Side-chain preferences of a minibinder directed at TrbA

A helical methionine, with glutamates close on either side, marks the site examined here on the conjugal transfer protein TrbA. Variants of a 78-residue minibinder were ranked against this largely acidic surface. All structures and binding outcomes were computed, and no affinity measurement supports them.

Target sequence: MAKIKGEKQYQLLLKKVEELMEIVNENTSENDPDFIELDVLADLVEEYETEHYPIAVPSLTEVLKLRMLELNLTQKTLAEMLGISASRVSEYLTGKSEPTLQVARKIHQKLNIDANVILGAV

Starting binder sequence: HRKVFARAEFETPEGEKTLFVVFTVDDDDRIVEPARFLPVDSAPPAAALIAFSASQSSTVDEVIRRLALVGIFLRRNR

Here is the predicted structure of the unmutated complex.
């Protein structure tokens, strides 16, 4: 299969993908020419993006907020779960402070958050 | 496997943004590959969170529910 050769070609094909995304939906047949074109172009564009624009892991702040909502935790109950003060929790939620390794392990264990997110590694 | 094309809508300080998401699912609608995004550079923080939610979910419907909690409204293309 052909590969996107450079940024100019990528931007042109990305624009076409965006146009097709406005047309193709859950009811569009896999045999529809628009579906087929989107499928092929999406694969090409995605391959280029994976190589040139890799996605970073989400921030710990974002994932902590998500887990609190999923588990119906307040800052107080999260602090109790992690064995730290509520002010420490607030600092982690605003990004003002990073957890110690001891707290990071509890975040991993208690909230089921991957270590790469806690460490900010790709 | 089959592809599910979706769009995610969310607010940023620069205004409302849309990100296109492609899932690959099996015959039981289970996600079998990492989610893909188009274009990645228009909303990189949201793309990372969507990818994380997809990795933690068995189905697209689970991803939709999780993301709604944080103000990202994921819809299958209609």
């Amino acid at each position: 299969m052909a590969k996107i050769k450079g940024e100019k070609q990528y931007q042109l094909l990305l624009k076409k993908v965006e146009e097709l995304m406005e047309i193709v939906n859950e009811n569009t047949s896999e045999n529809d020419p628009d579906f087929i074109e989107l499928d092929v172009l999406a694969d090409l564009v995605e391959e280029y993006e994976t190589e040139h624009y890799p996605i970073a892991v989400p921030s710990l702040t974002e994932v902590l907020k998500l887990r609190m909502l999923e588990l119906n935790l307040t800052q107080k109950t999260l602090a109790e779960m992690l064995g730290i003060s509520a002010s420490r929790v607030s600092e982690y939620l605003t990004g003002k402070s990073e957890p110690t390794l001891q707290v990071a392990r509890k975040i991993h264990q208690k909230l089921n958050i991957d270590a790469n997110v806690i460490l900010g590694a790709v | 496997h089959r592809k599910v094309f979706a769009r995610a809508e969310f607010e940023t300080p620069e205004g409302e943004k849309t990100l296109f998401v492609v899932f690959t699912v099996d015959d039981d609608d289970r996600i079998v590959e990492p989610a893909r995004f188009l274009p990645v550079d228009s909303a990189p923080p949201a793309a990372a969170l969507i990818a994380f939610s997809a990795s933690q979910s068995s189905t697209v419907d689970e991803v939709i529910r999780r993301l709604a909690l944080v103000g990202i409204f994921l819809r299958r293309n209609r």

In the starting model, binder Phe5 and Phe20 lay against that methionine, target Met21. The binder's third strand and the following loop ran along the target helix bearing Asp43, Glu46 and Glu49, while its helices covered target Pro58, Val63 and Leu66.

1. The predicted affinity of F5L+R36Y declined from that of the starting design. The candidate could not be placed reliably on the target. Binder Phe5 had rested on target Met21, Phe35 and Leu38, and binder Arg36 had formed salt bridges with target Asp43 and Glu46. Either the smaller hydrophobic side chain or the exchange of a charge for a ring may have been responsible.

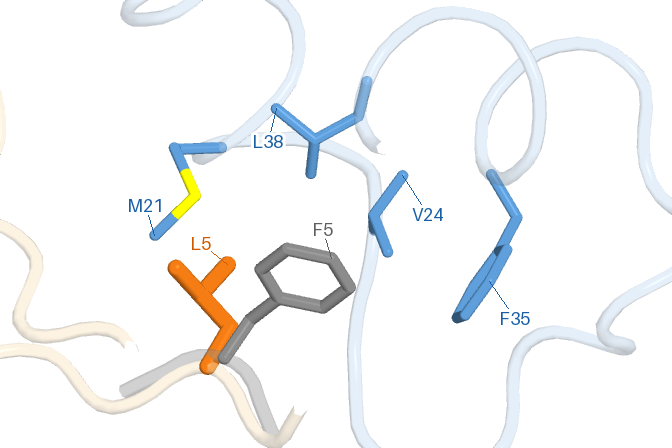
F5L is overlaid on the earlier pose near target Met21, Phe35 and Leu38, with the old side chain gray, the new one orange and target residues blue. Throughout, dashed lines are the polar contacts of just the one model drawn; the text counts only contacts that most of the models share.

2. The A47I+A48V candidate, also built from the starting design, was predicted to be the weaker binder. In the binder's first helix, Ala47 had grazed target Ile55 and Ala48 had sat against target Pro58. No dependable pose emerged, but β-branched residues are bulkier than alanine and less suited to helices, which may have disturbed this close approach.

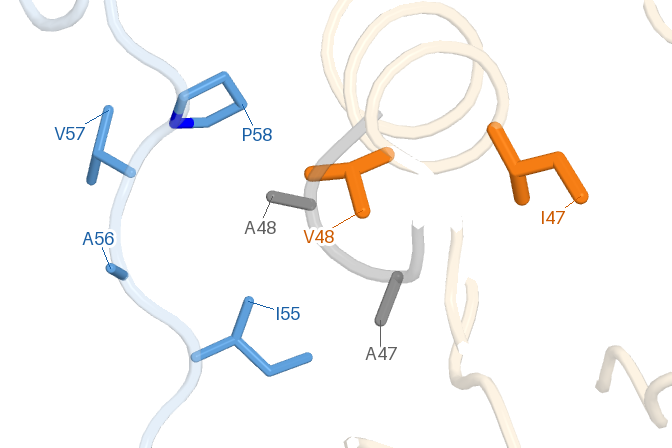
A47I and A48V are shown with target Ile55, Ala56, Val57 and Pro58.

3. It would seem that R2I+A47P left computed affinity lower. Binder Arg2, in the first strand, and Ala47 had made only glancing contact with target Glu30 and Ile55, respectively, and the new binding geometry was uncertain. Such marginal contacts explain little, although proline may have distorted the helix.

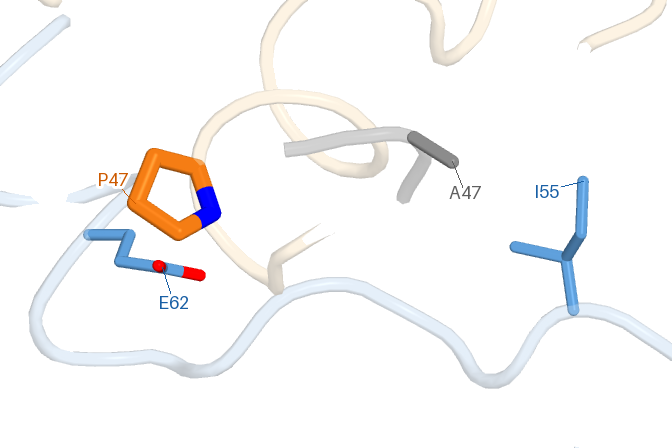
A47P is overlaid on the earlier pose beside target Ile55 and Glu62.

4. In this model, R36Q+P39G appeared to make the binder far better at binding the target. Binder Gln36 replaced the salt bridges to target Asp43 and Glu46 with hydrogen bonds. In the adjoining loop, binder Gly39 gave up proline's packing on target Leu14 but made a backbone hydrogen bond to target Glu49, plausibly through the amide hydrogen that proline lacks. Binder Asp41 also engaged target Tyr10, and binder Lys3 shifted from target Asp43 toward Phe35. This candidate became the best design so far.

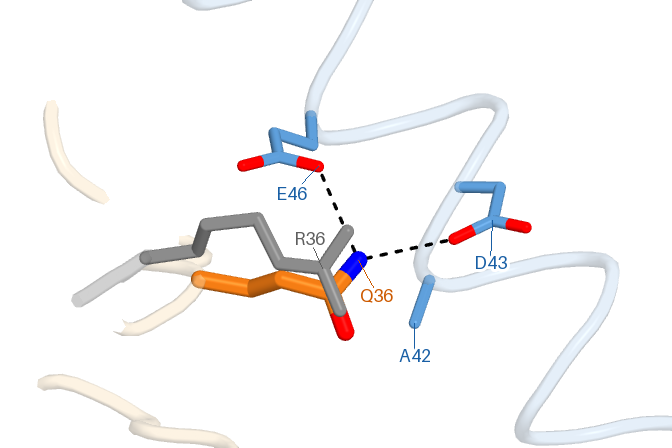
R36Q is shown with target Ala42, Asp43 and Glu46.

5. For R66E+L69F, predicted binding was lower than for the best design so far. In the binder's second helix, Glu66 turned a salt bridge with target Glu70 into a meeting of like charges. Binder Phe69 kept contact with target Leu69 but lost the leucine's packing on target Leu66 and Glu70. Repulsion, poorer packing or both could account for the decline.

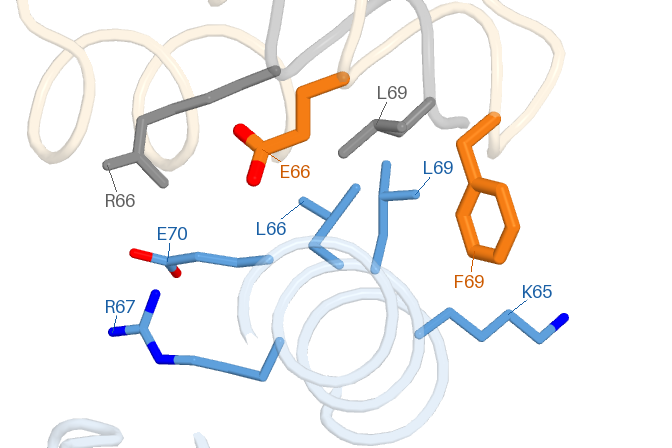
R66E and L69F are shown with target Leu66, Arg67, Leu69 and Glu70.

6. The computed affinity of V4K+A48F fell far below that of the best design so far. Binder Val4, in the first strand, had leaned on target Glu26, whereas lysine found no lasting partner. Binder Phe48 reached target Ile55, Val57 and Pro58, but binder Val40 lost target Ile55 and binder Phe52 lost target Pro58. The large ring may have gained its contacts by displacing its neighbours.

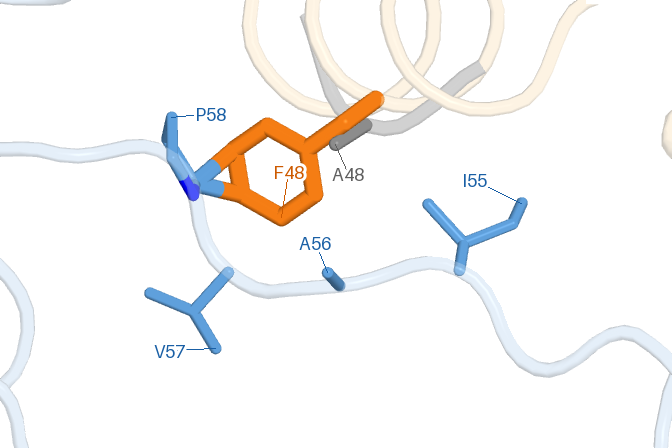
A48F is shown against the target segment from Ile55 to Pro58.

7. The D41P+F52Y+S53V candidate, built from the best design so far, was modelled as the stronger binder. Binder Pro41 surrendered hydrogen bonds to target Tyr10 and Gln11 and settled against target Glu49 and Tyr53, removing a negative charge near target Glu7 and Glu49. In the binder's first helix, Tyr52 left target Leu66 and hydrogen-bonded to the backbone of target Asp114, while binder Val53, like the serine, only skimmed target Leu66. Charge relief and the new bond were both plausible causes, and all three swaps were carried forward.

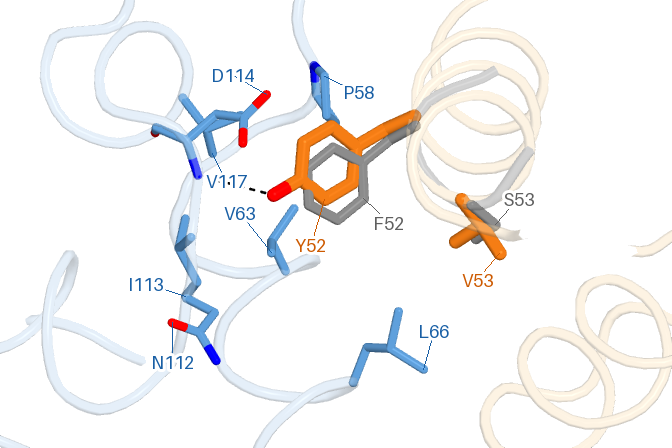
F52Y and S53V are shown with target Pro58, Val63, Leu66, Asp114 and Val117.

8. It would seem that F37V+Q56H left predicted affinity higher. Binder Val37 maintained the contact with target Ile55 using a smaller side chain well suited to a strand. Binder His56, in the first helix, kept glutamine's hydrogen bond to target Asp114 and added packing against it. That closer fit may have helped, though the swaps were not separated and contacts with target Asn25 and Ile55 were lost elsewhere. Both swaps entered the best design so far.

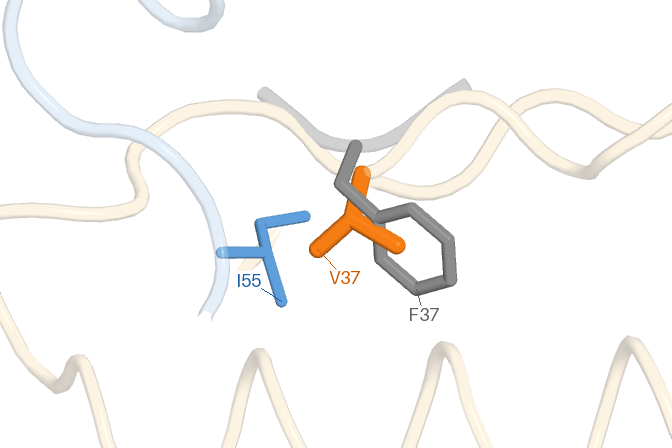
F37V is shown beside target Ile55.

9. In this model, P45E+V70L appeared to leave binding no better or worse. In the binder's first helix, Pro45 had scarcely reached target Glu62, and glutamate made no persistent contact. In its second helix, Leu70 lay on target Leu66 as valine had, so the added bulk apparently offered nothing. Neither swap was kept.

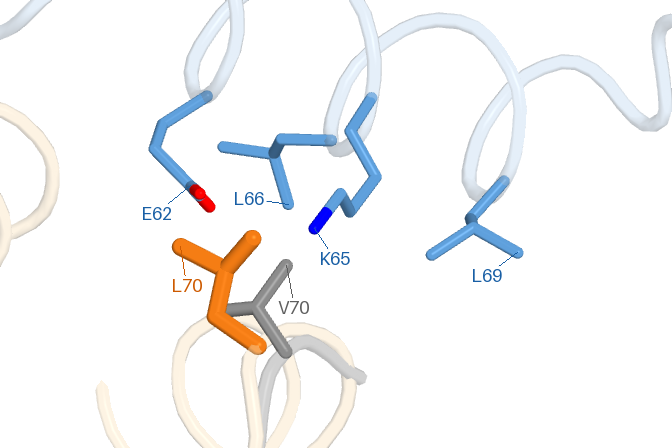
V70L is shown with target Glu62, Lys65, Leu66 and Leu69.

10. For G39V+L69H+N77Y, expected binding was far lower. Binder Val39 retained the backbone bond to target Glu49, and binder His69 still touched target Leu69 and Glu70. The clearest change lay in the binder's terminal loop, where Asn77 had hydrogen-bonded to the backbone of target Met21, Val24 and Glu26; tyrosine merely rested on target Met21 and Asn25. Loss of that network was a likely contributor, although strain from valine or the polarity of histidine could not be excluded.

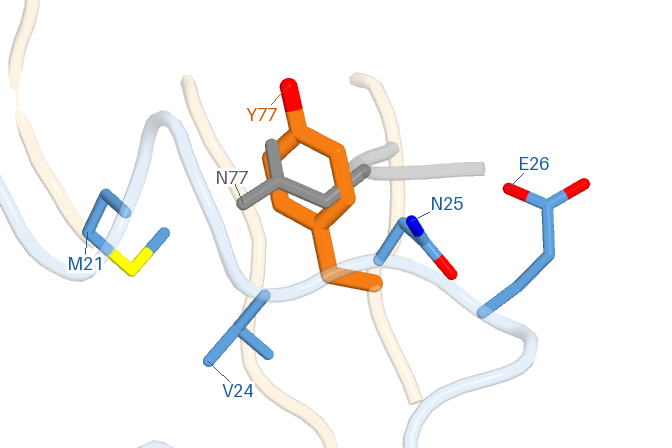
N77Y is shown with target Met21, Val24, Asn25 and Glu26.

11. The predicted affinity of Q36R+S42E showed no real departure from the best design so far, which was retained. Binder Arg36 restored the salt bridges with target Asp43 and Glu46, while binder loop position 42 had no stable partner before or after. Since arginine served about as well as glutamine here, the gain in candidate 4 probably owed more to P39G.

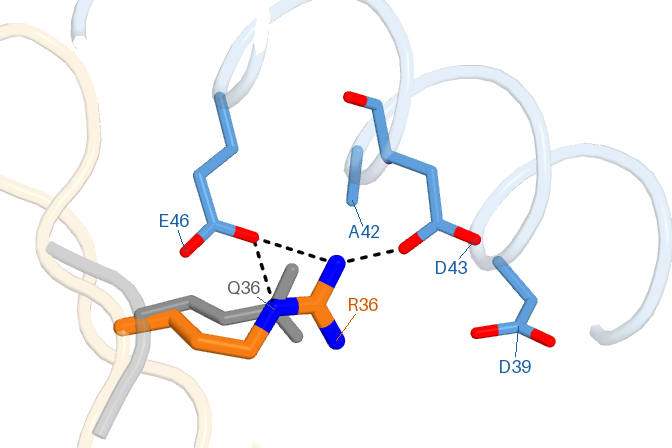
Q36R is shown with target Asp39, Ala42, Asp43 and Glu46.

12. The R7K+F20M+R66M candidate was computed to be neither stronger nor weaker than its parent, and was set aside. On the binder's strands, Lys7 preserved the salt bridge to target Glu22 and touched target Met21, while Met20 covered target Glu18 and Met21 and extended to Val17. Binder Met66 exchanged both attraction to target Glu70 and repulsion from target Arg67 for packing on target Leu66 and Glu70. These effects may have roughly cancelled.

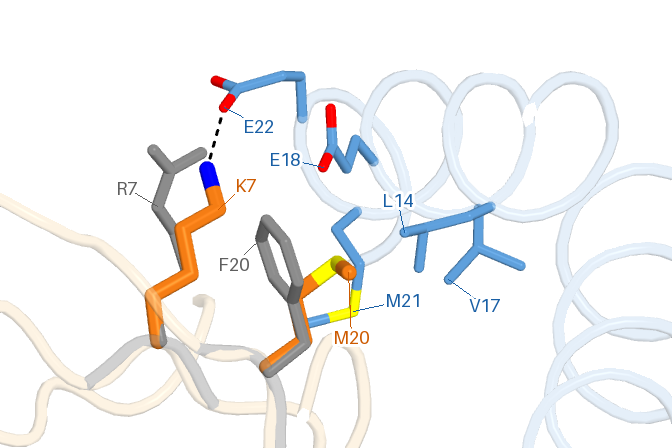
R7K and F20M are shown with target Val17, Glu18, Met21 and Glu22.

13. It would seem that D29G+P41A+P45E left modelled affinity where it was, and none of the swaps was adopted. Binder loop position 29 remained without a target partner, and binder Glu45 only brushed target Glu62. Binder Ala41 held target Tyr53 but not Tyr10, and binder Val37 lost target Ile55. The tolerance of alanine suggested that any benefit from D41P had come more from removing aspartate than from adding a ring.

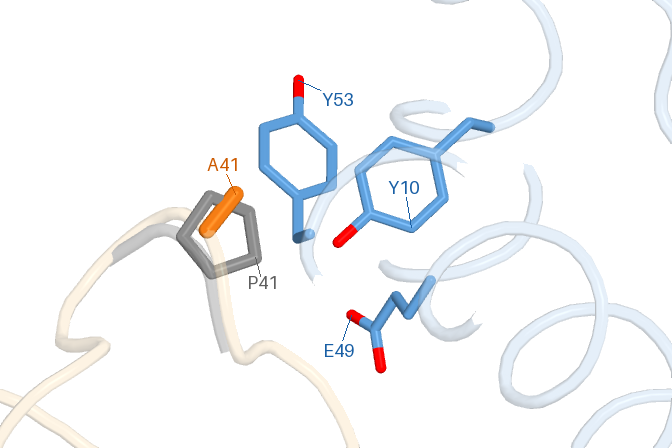
P41A is shown with target Tyr10, Glu49 and Tyr53.

14. For L49Y+H56A+R78Q, predicted binding was lower. In the binder's first helix, Tyr49 lost the leucine's contact with target Glu62, and Ala56 lost both the hydrogen bond and the packing at target Asp114. Binder Ala48 also parted from target Pro58, while the binder's last residue stayed peripheral. The pattern suggested a loosening of this helix from the target.

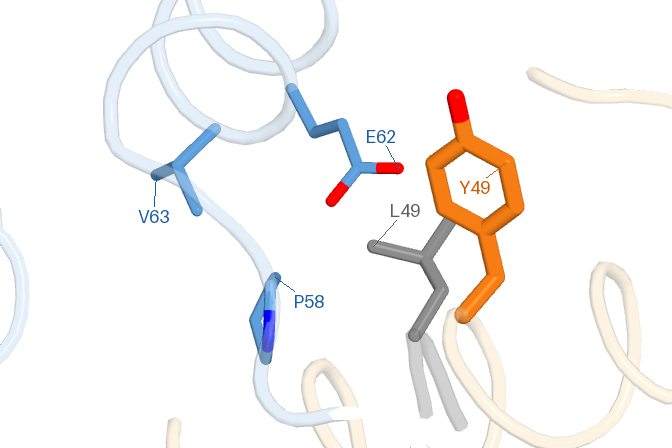
L49Y is shown with target Pro58, Glu62 and Val63.

15. The computed affinity of Q36K+R66K stayed about level with the best design so far, which again stood. Binder Lys36 formed a salt bridge with target Asp43 and lay along target Glu46. Binder Lys66 contacted target Glu70 without the former salt bridge, but also escaped the like charge of target Arg67. Both positions seemed to accept several long, flexible side chains.

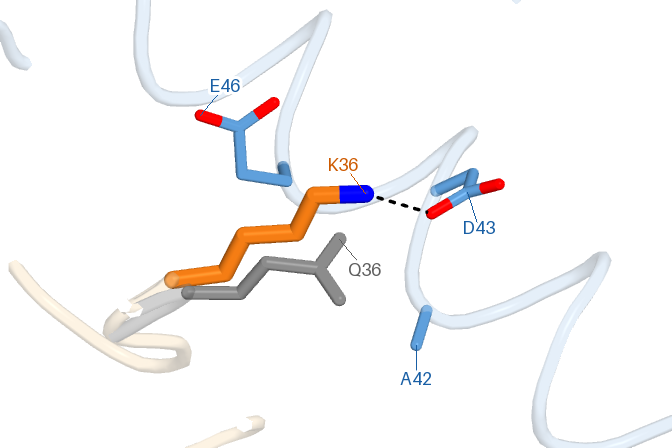
Q36K is shown with target Ala42, Asp43 and Glu46.

16. The L49N+R78S candidate was predicted to bind neither more nor less strongly, and was not carried forward. Binder Asn49 came only lightly against target Pro58 and Glu62, as did binder Ser78 against target Asn25. The leucine's packing thus appeared dispensable, which pointed to the loss of binder His56, or the bulk of Tyr49, as the likelier difficulty in candidate 14.

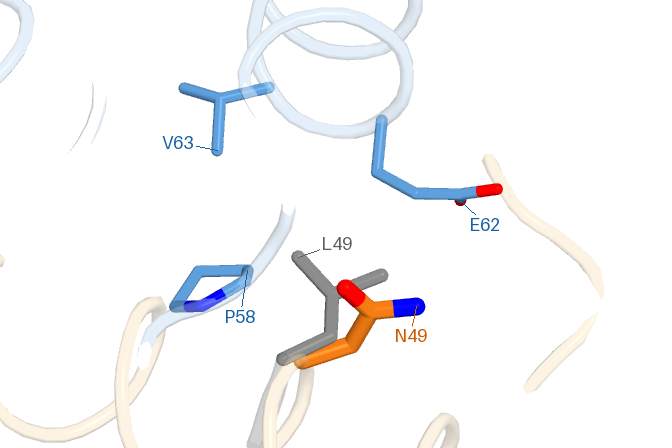
L49N is shown with target Pro58, Glu62 and Val63.

17. It would seem that F5I+L38M left predicted affinity lower. Binder Met38, in the third strand, reproduced the leucine's contacts with target Ala42, Val45 and Glu46. Binder Ile5 kept target Met21 and Val24 but no longer reached target Phe35 and Leu38. As in candidate 1, a smaller residue at binder position 5 accompanied a decline, implicating the aromatic ring without isolating it.

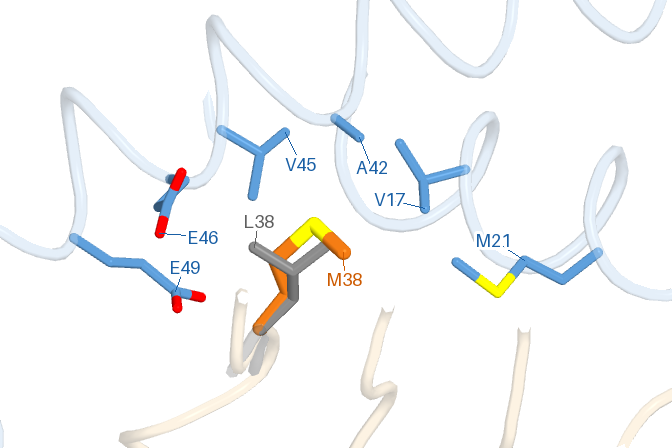
L38M is shown with target Met21, Ala42, Val45 and Glu46.

The best design overall was candidate 8, which carried R36Q+F37V+P39G+D41P+F52Y+S53V+Q56H. It was predicted to bind far better than the starting design, with a confidently modelled interface.

Final binder sequence: HRKVFARAEFETPEGEKTLFVVFTVDDDDRIVEPAQVLGVPSAPPAAALIAYVASHSSTVDEVIRRLALVGIFLRRNR

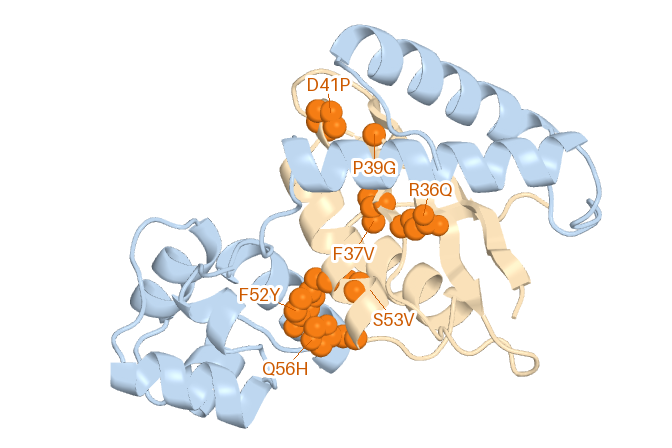
The final complex is shown with the target pale blue, the binder pale orange and the side chains that differ from the start as orange spheres.

Around target Met21, the predictions favored an aromatic residue at binder position 5, a hydrophobic one at 20, a positive one at 7, and asparagine at 77 to bond with the target backbone. Along the acidic helix, they favored glycine at binder position 39, its backbone available to target Glu49, and a small uncharged residue at 41; glutamine, arginine or lysine all served at 36. Toward target Ile55, Pro58 and Asp114, the preferred binder combination was Val37, a compact Ala48, Tyr52 and His56, with binder Leu69 covering target Leu69 and Glu70.

Because swaps were made in groups, the features to avoid remain inferences. The predictions disfavored candidates with a smaller side chain at binder position 5, added bulk at 48, proline or isoleucine at 47, an acid at 66 facing target Glu70, or a ring at 69, as well as those that gave up the hydrogen bonds of binder His56 or Asn77.